# Substitutions in a minibinder against Serratia CdiI

The target is a CdiI immunity protein domain-containing protein from Serratia.

Target sequence: MRNHFSELSSLFCIYFGQDYDLFTDAETTEGVIDGFLEQHGSQIIRDILEEAKAFQATYAGRIDEGMAEHFPNEFVPESWDITAVELFAMLQRKAAQKLEQLKRT

Starting binder sequence: SFAEEEYAREVLRAATIHLNRLVAKGLGEPALLKELAETLNAMSNSPEKGRYVEDVLSILRRIKRAMQ

Modelled complex:
Amino acid sequence: MRNHFSELSSLFCIYFGQDYDLFTDAETTEGVIDGFLEQHGSQIIRDILEEAKAFQATYAGRIDEGMAEHFPNEFVPESWDITAVELFAMLQRKAAQKLEQLKRT
Amino acid sequence: SFAEEEYAREVLRAATIHLNRLVAKGLGEPALLKELAETLNAMSNSPEKGRYVEDVLSILRRIKRAMQ
């Protein structure tokens, strides 16, 4: 089965999953996202930024329903003290910032 | 199951990235990194990747513990 959100799936099921601490030292949502962006090259970062935009556009007003459909039992935003809307906003902002940073180096 | 195999593929990818970063930084116990690399290679070549997930996670835990 093809997954149009493969980078989001990786982020949520691994880096925010039940064994997340084997893949990152971060204890906050911000730290996990920062670590993901530092560990991956610009193509992966572009891919997840485009996926986040597409996901948000597809599920505008219904982000929680979209997450339940595509990432069941992978991530519970309340466990990380953040809403899904806030998570997607943070991810998009940080991914865009990282890509801009990489252009200047 | 399909869900288990999809998760296994994500574990394989993430663990490979983690291993490559540890190697690049010169971090981690060499014998454990070698064991991880061998296990990930076997997993990559397997038609039943789900059977390797617990082995990979176990090795990762040992690597993390050895680095503390």
């Amino acid at each position: 089965m093809r997954n149009h959100f493969s980078e989001l799936s990786s982020l949520f099921c691994i880096y925010f999953g039940q064994d997340y601490d084997l893949f990152t030292d971060a204890e906050t949502t911000e730290g996990v996202i920062d670590g993901f962006l530092e560990q991956h090259g610009s193509q992966i970062i572009r891919d997840i930024l485009e996926e986040a935009k597409a996901f948000q556009a597809t599920y505008a007003g219904r982000i929680d329903e979209g997450m339940a459909e595509h990432f069941p039992n992978e991530f519970v935003p309340e466990s990380w003290d953040i809403t899904a809307v806030e998570l997607f906003a943070m991810l998009q902002r940080k991914a865009a910032q990282k890509l801009e940073q990489l252009k200047r180096t | 199951s399909f869900a288990e195999e999809e998760y296994a593929r994500e574990v394989l990818r993430a663990a490979t990235i983690h291993l490559n970063r540890l190697v690049a930084k010169g971090l981690g116990e060499p014998a454990l990194l070698k064991e991880l690399a061998e296990t990930l290679n076997a997993m990559s070549n397997s038609p039943e990747k789900g059977r390797y997930v617990e082995d990979v996670l176990s090795i990762l835990r040992r690597i993390k513990r050895a680095m503390q």

All structures and outcomes here are computed predictions, and none is a laboratory measurement.

## Phe2Pro and Glu4Tyr

The starting design is the current lead. Its Phe2 and Glu4, at the beginning of helix 1, make no lasting contact with the target. For binding, Phe2Pro with Glu4Tyr is predicted to be roughly neutral, and the lead stays.

Neither new residue engages the target, which probably explains the tolerance.

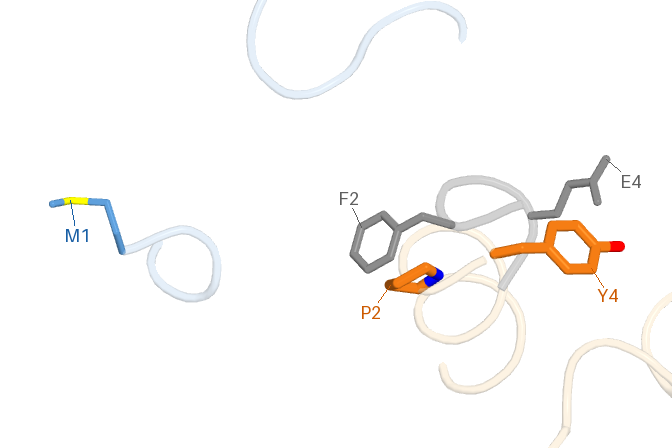
Phe2Pro and Glu4Tyr with target Met1, showing old side chains in gray, new ones in orange and target residues in blue. The close-ups each come from a single predicted structure, whose polar contacts are dashed; some don't hold up in repeat predictions, and the text doesn't count them.

## Arg21Pro and Arg61Val

Binder Arg21, in helix 1, rests against target Gln39. Binder Arg61, in helix 3, forms a salt bridge with target Asp19 and touches target Leu22. Per the model, this mutant probably lowers affinity, so it is set aside.

Pro21 loses its contact, and Val61 keeps only Leu22, although binder Lys64 gains a salt bridge to target Asp25. The lost charge pair and proline's strain on a helix are both plausible costs.

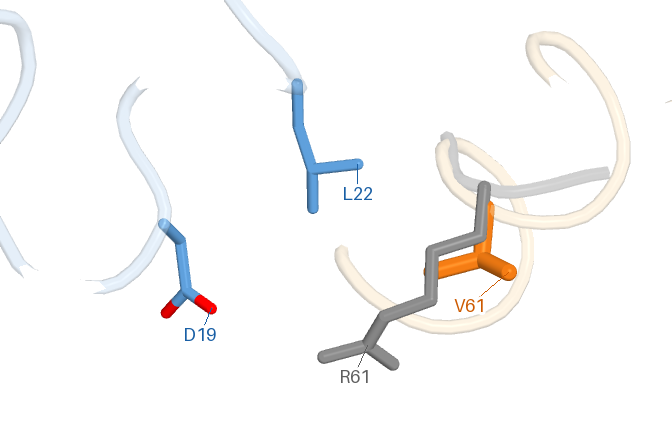
Arg61Val with target Asp19 and Leu22.

## Leu57Tyr and Arg61Trp

In binder helix 3, Leu57 covers target Leu22 and Phe23, one turn from Arg61. Making both positions aromatic brings a decline in predicted affinity from the current lead.

Tyr57 keeps its contacts and adds target Asp19, while Trp61 touches Leu22 but cannot form a salt bridge. Binder Glu10 also leaves target Ile14 and lies near the like-charged target Glu7. Poorer electrostatics may outweigh the added packing.

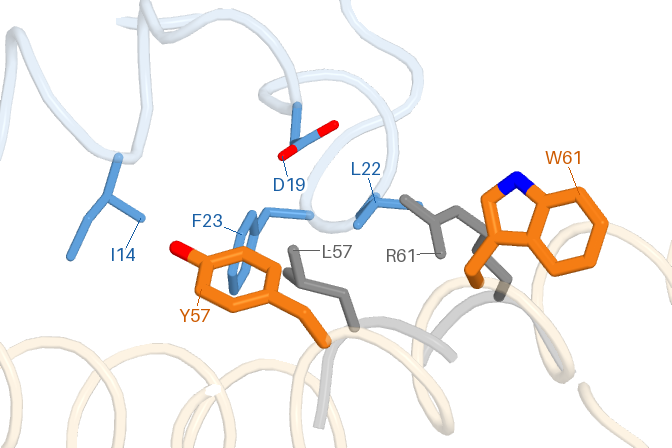
Leu57Tyr and Arg61Trp with target Ile14, Asp19, Leu22 and Phe23.

## Arg13Tyr and Lys64His

Binder Arg13, in helix 1, pairs with target Glu7. Binder Lys64, in helix 3, holds target Asp21 by a salt bridge and a backbone hydrogen bond. With these substitutions, the binder is expected to hold the target far less firmly.

The model finds no reliable placement for this mutant. Removing two positive charges that face acidic residues is a likely cause.

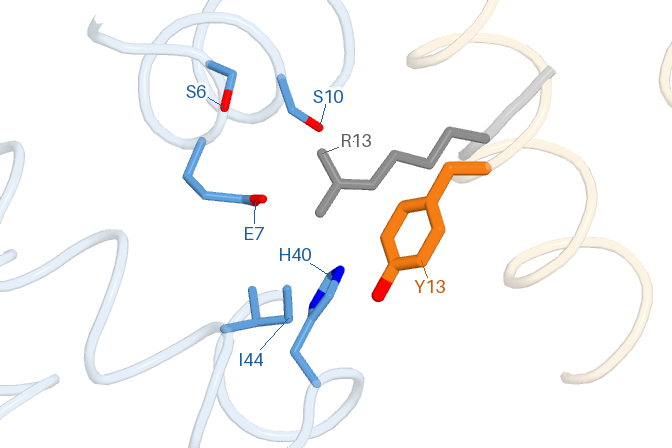
Arg13Tyr with target Ser6, Glu7, Ser10, His40 and Ile44.

## Arg21Lys and Leu60Phe

Binder Arg21 touches target Gln39, while Leu60 in helix 3 lies against target Leu22 and Phe23. The prediction classes this mutant as strongly affinity-reducing.

Lys21 only grazes Gln39, and Phe60 keeps both partners. Among other shifts, binder Ala14 loses target Tyr15, and binder His18 gains a hydrogen bond to Gln39. The larger ring may disturb how the helices sit, but its effect is not isolated.

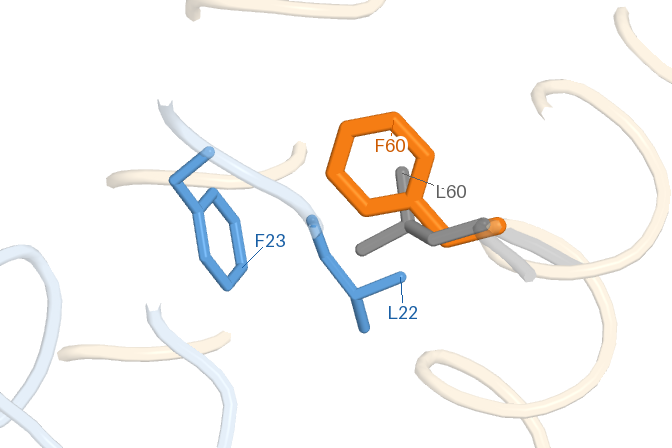
Leu60Phe with target Leu22 and Phe23.

## Tyr7Ala and His18Tyr

In binder helix 1, Tyr7 leans on target Ile14, and His18 just brushes target Leu22 and Phe23. For binding, this pair of substitutions is predicted to be highly detrimental.

Ala7 no longer reaches the target, and Tyr18 remains marginal. The mutant seems to give up nonpolar packing for little return.

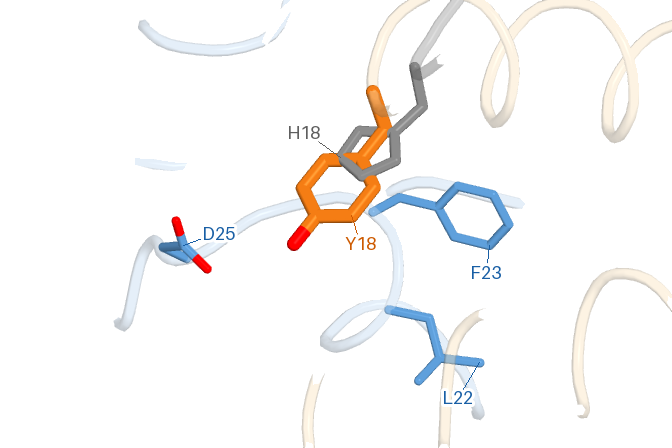
His18Tyr with target Leu22, Phe23 and Asp25.

## Phe2Gly and Ala15Glu

Binder Phe2 has no regular partner, and Ala15, also in helix 1, lightly touches target Phe23. According to the model, this mutant probably lowers affinity sharply.

No dependable complex emerges. Since position 2 tolerates proline, suspicion falls on placing a charge beside the nonpolar Phe23, though glycine could also loosen the helix.

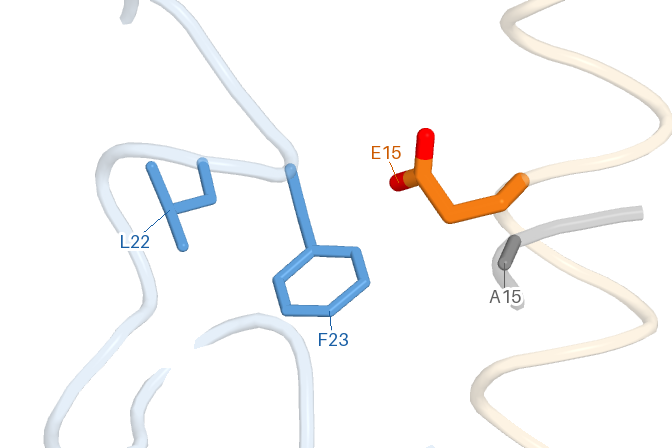
Ala15Glu with target Leu22 and Phe23.

## Arg13Thr and Lys64Asn

Short polar residues replace binder Arg13 and Lys64, the partners of target Glu7 and Asp21. Predicted affinity shows a steep decline from the current lead.

The binding geometry is uncertain. Small replacements fare as poorly as the rings at these positions, suggesting that charge and reach matter.

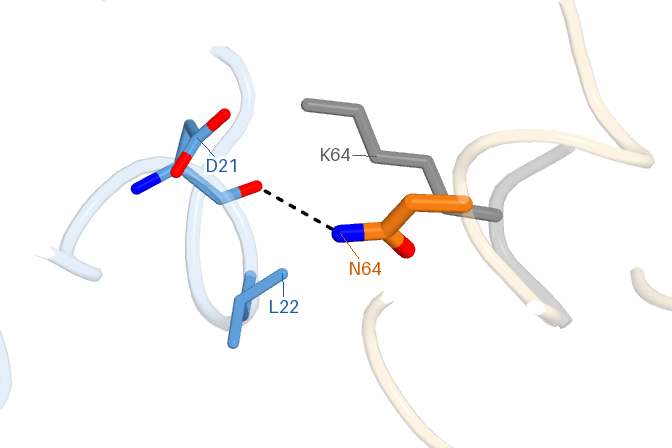
Lys64Asn with target Asp21 and Leu22.

## Arg13Asn and Ala14Met

Binder Arg13 pairs with target Glu7, and its neighbor Ala14 nestles against target Tyr15 and Phe23. With both replaced, the modelled binder holds the target much less firmly.

The new contacts cannot be trusted. Methionine may be too large for alanine's space, and asparagine cannot supply the salt bridge.

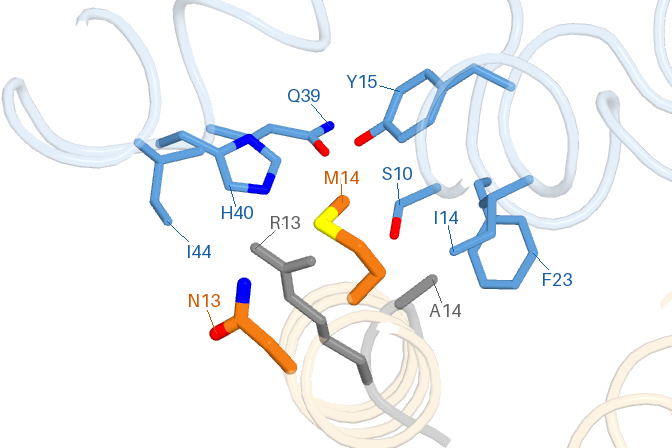
Ala14Met and Arg13Asn with target residues including Ser10, Tyr15, Phe23 and His40.

## Tyr7Lys and Ala15Trp

Binder Tyr7 contacts target Ile14, while Ala15 sits at the edge of target Phe23. For binding, these substitutions are computed to be very detrimental.

The model cannot settle on a bound arrangement. Losing the tyrosine ring, crowding position 15, or both could be responsible.

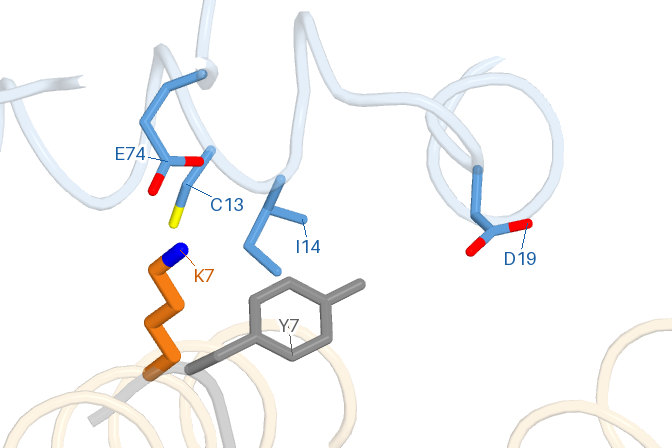
Tyr7Lys laid onto the current lead's pose, with target Cys13, Ile14, Asp19 and Glu74.

## Leu57Asn and Lys64Asn

Binder Leu57 spans target Leu22 and Phe23, and Lys64 engages target Asp21. Per the model, two asparagines here probably weaken binding greatly.

Asn57 retains only Leu22. Asn64 keeps the backbone hydrogen bond without the salt bridge, and binder Arg61 loses its bridge to target Asp19. Helix 3 appears to suffer in both packing and charge pairing.

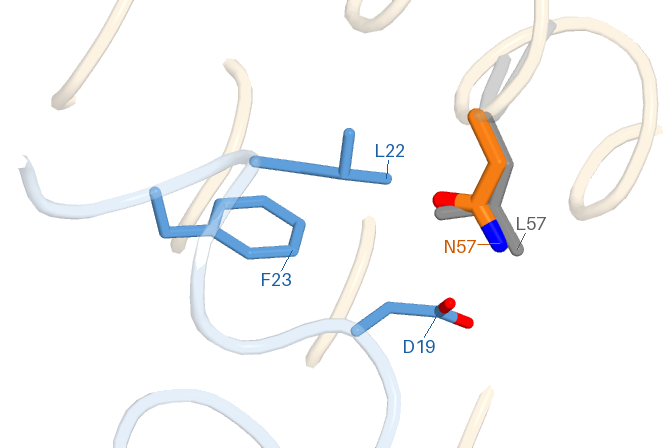
Leu57Asn with target Asp19, Leu22 and Phe23.

## Glu10Asp and Ala14Arg

Binder Glu10, in helix 1, hydrogen-bonds to target Ser10 and lies across target Cys13 and Ile14. Binder Ala14 faces target Tyr15 and Phe23. This mutant's computed affinity falls far below the current lead's.

No convincing docking results. As with methionine, a long residue at position 14 may not fit, although shortening Glu10 could contribute.

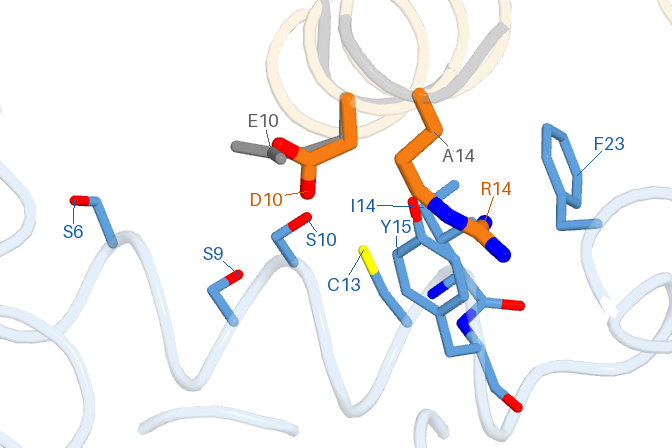
Ala14Arg and Glu10Asp laid onto the current lead's pose, with target residues including Ser10, Ile14, Tyr15 and Phe23.

## Phe2Asp and Lys64Tyr

Binder Phe2 lies outside the interface, whereas Lys64 grips target Asp21. With these substitutions, the binder is predicted to hold the target far more loosely.

Its position on the target is unresolved. Lys64Tyr is the likelier cause, since it alone removes an established contact.

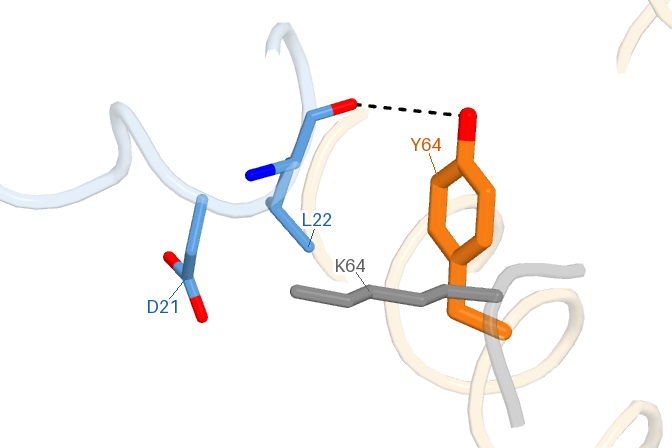
Lys64Tyr with target Asp21 and Leu22.

## Arg61His and Lys64Arg

Binder Arg61 and Lys64 pair with target Asp19 and Asp21, respectively. The model classes this mutant as strongly affinity-reducing.

His61 touches target Leu22 but loses the salt bridge. Arg64 preserves both of lysine's interactions and adds packing against Asp21. The missing bridge may matter, but the contacts do not explain so large a drop.

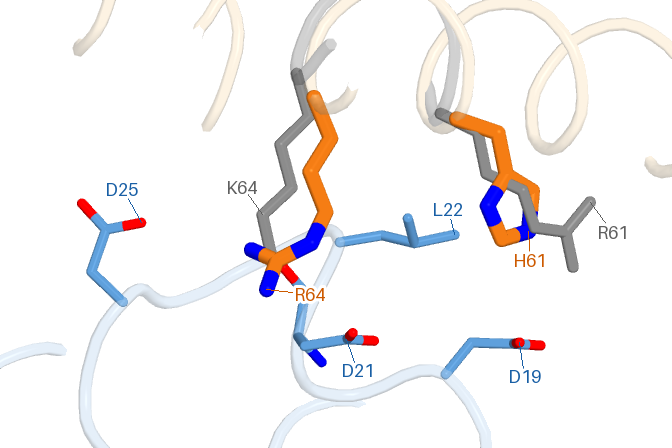
Lys64Arg and Arg61His with target Asp19, Asp21, Leu22 and Asp25.

## Glu10Leu and Arg13Lys

The current lead is still the starting design, where Glu10 meets target Ser10, Cys13 and Ile14, and Arg13 pairs with target Glu7. For binding, these substitutions are predicted to be beneficial, and both are carried forward.

Leu10 gives up the hydrogen bond but keeps all three packing partners and adds target Ser9. Lys13 maintains the salt bridge. Leucine plausibly suits this partly nonpolar patch better than a carboxylate, though neither substitution is tested alone.

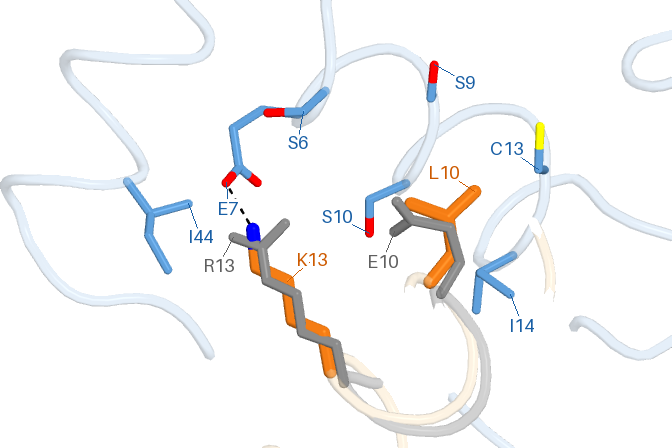
Glu10Leu and Arg13Lys with target residues including Glu7, Ser9, Ser10, Cys13 and Ile14.

## Arg21Phe and Glu48Asp

Binder Arg21 touches target Gln39, while Glu48 sits in a binder loop without a target partner. Per the model, this mutant probably leaves affinity about the same, and neither substitution is kept.

Phe21 contacts target Glu38 and Gln39, and helix 1 gains other contacts, including a hydrogen bond from Tyr7 to target Asp19. Helix 3 loses both salt bridges and Leu57's contact with target Phe23. Gains and losses may cancel.

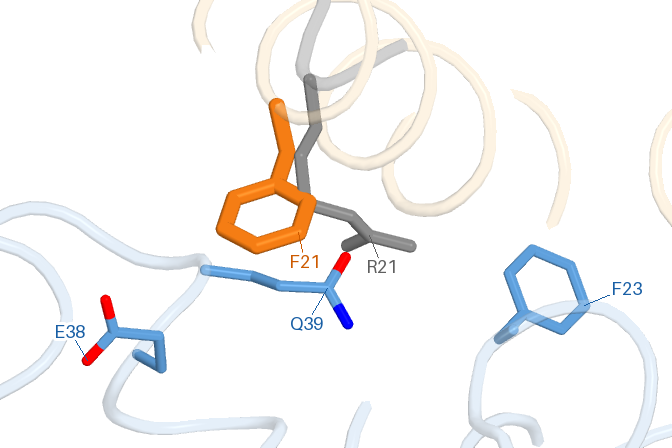
Arg21Phe with target Phe23, Glu38 and Gln39.

## Lys13His and Leu60Trp

Binder Lys13 pairs with target Glu7, and Leu60 covers target Leu22 and Phe23. Replacing both gives a large predicted decline from the current lead.

His13 scarcely reaches Glu7. Trp60 hydrogen-bonds to the Leu22 backbone but leaves Phe23, and the salt bridges to target Asp19 and Asp21 disappear. Lost charge pairing and excess bulk probably outweigh the new hydrogen bonds here and in helix 1.

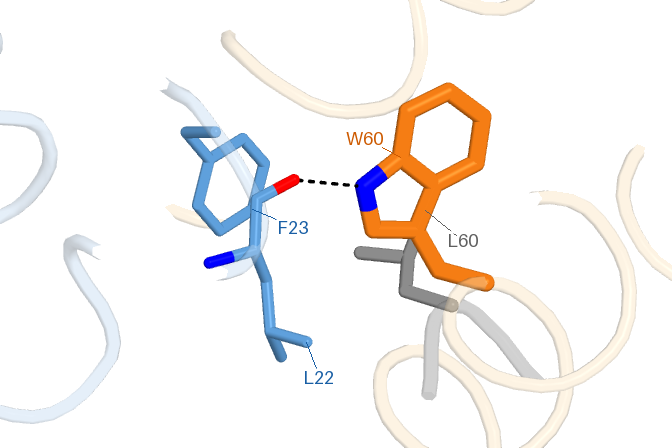
Leu60Trp with target Leu22 and Phe23.

## Lys13Arg and His18Val

Binder Lys13 bridges to target Glu7, while His18 only skims target Leu22 and Phe23. With these substitutions, the binder is expected to hold the target more firmly, and this mutant becomes the current lead.

Arg13 keeps the salt bridge and adds a hydrogen bond to target Ser10, while Val18 settles against Phe23. Either could account for the gain. Nearby packing also shifts: binder Tyr7 replaces Leu10 on target Cys13, and binder Ile17 replaces Arg21 on target Gln39.

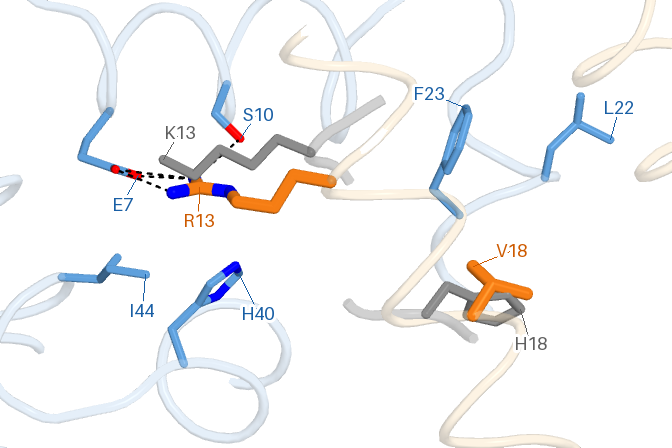
Lys13Arg and His18Val with target residues including Glu7, Ser10, Leu22 and Phe23.

## What the target wants from a binder

The best design overall carries Glu10Leu and His18Val, with position 13 back to arginine. Its predicted binding is far better than the starting design's, and its modelled interface is confident.

Final binder sequence: SFAEEEYARLVLRAATIVLNRLVAKGLGEPALLKELAETLNAMSNSPEKGRYVEDVLSILRRIKRAMQ

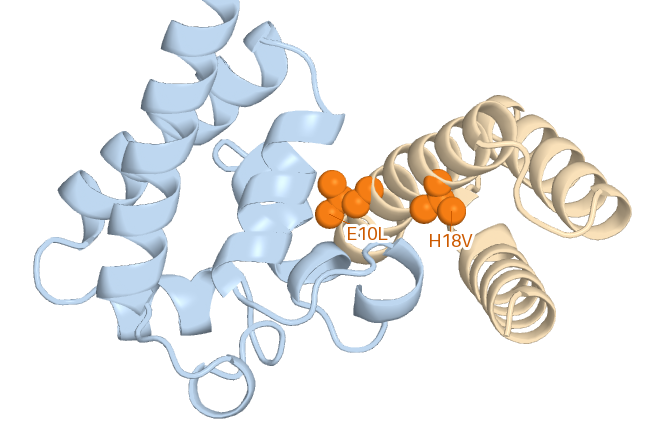
The whole final complex, with the target pale blue, the binder pale orange and side chains that differ from the start as orange spheres.

The predictions favor nonpolar cover for two target patches. Binder Tyr7 and Leu10 surround target Ile14. Binder Ala14 and Val18 meet target Phe23, while Leu57 and Leu60 cover both that ring and target Leu22. Binder Ile17 extends the interface to target Gln39 and His40.

Around this core, they favor long, positive side chains: binder Arg13 for target Glu7, Arg61 for target Asp19, and Lys64 for target Asp21, which it holds in the final model through packing and a backbone hydrogen bond. Binder positions 2, 4, 21 and 48 tolerate at least some change.

Because the substitutions come in pairs, the warnings are inferences. The predictions argue against enlarging binder Ala14 or Ala15, removing the ring at position 7, exchanging the leucines at 57 and 60 for aromatic or polar residues, and neutralizing positions 13, 61 or 64.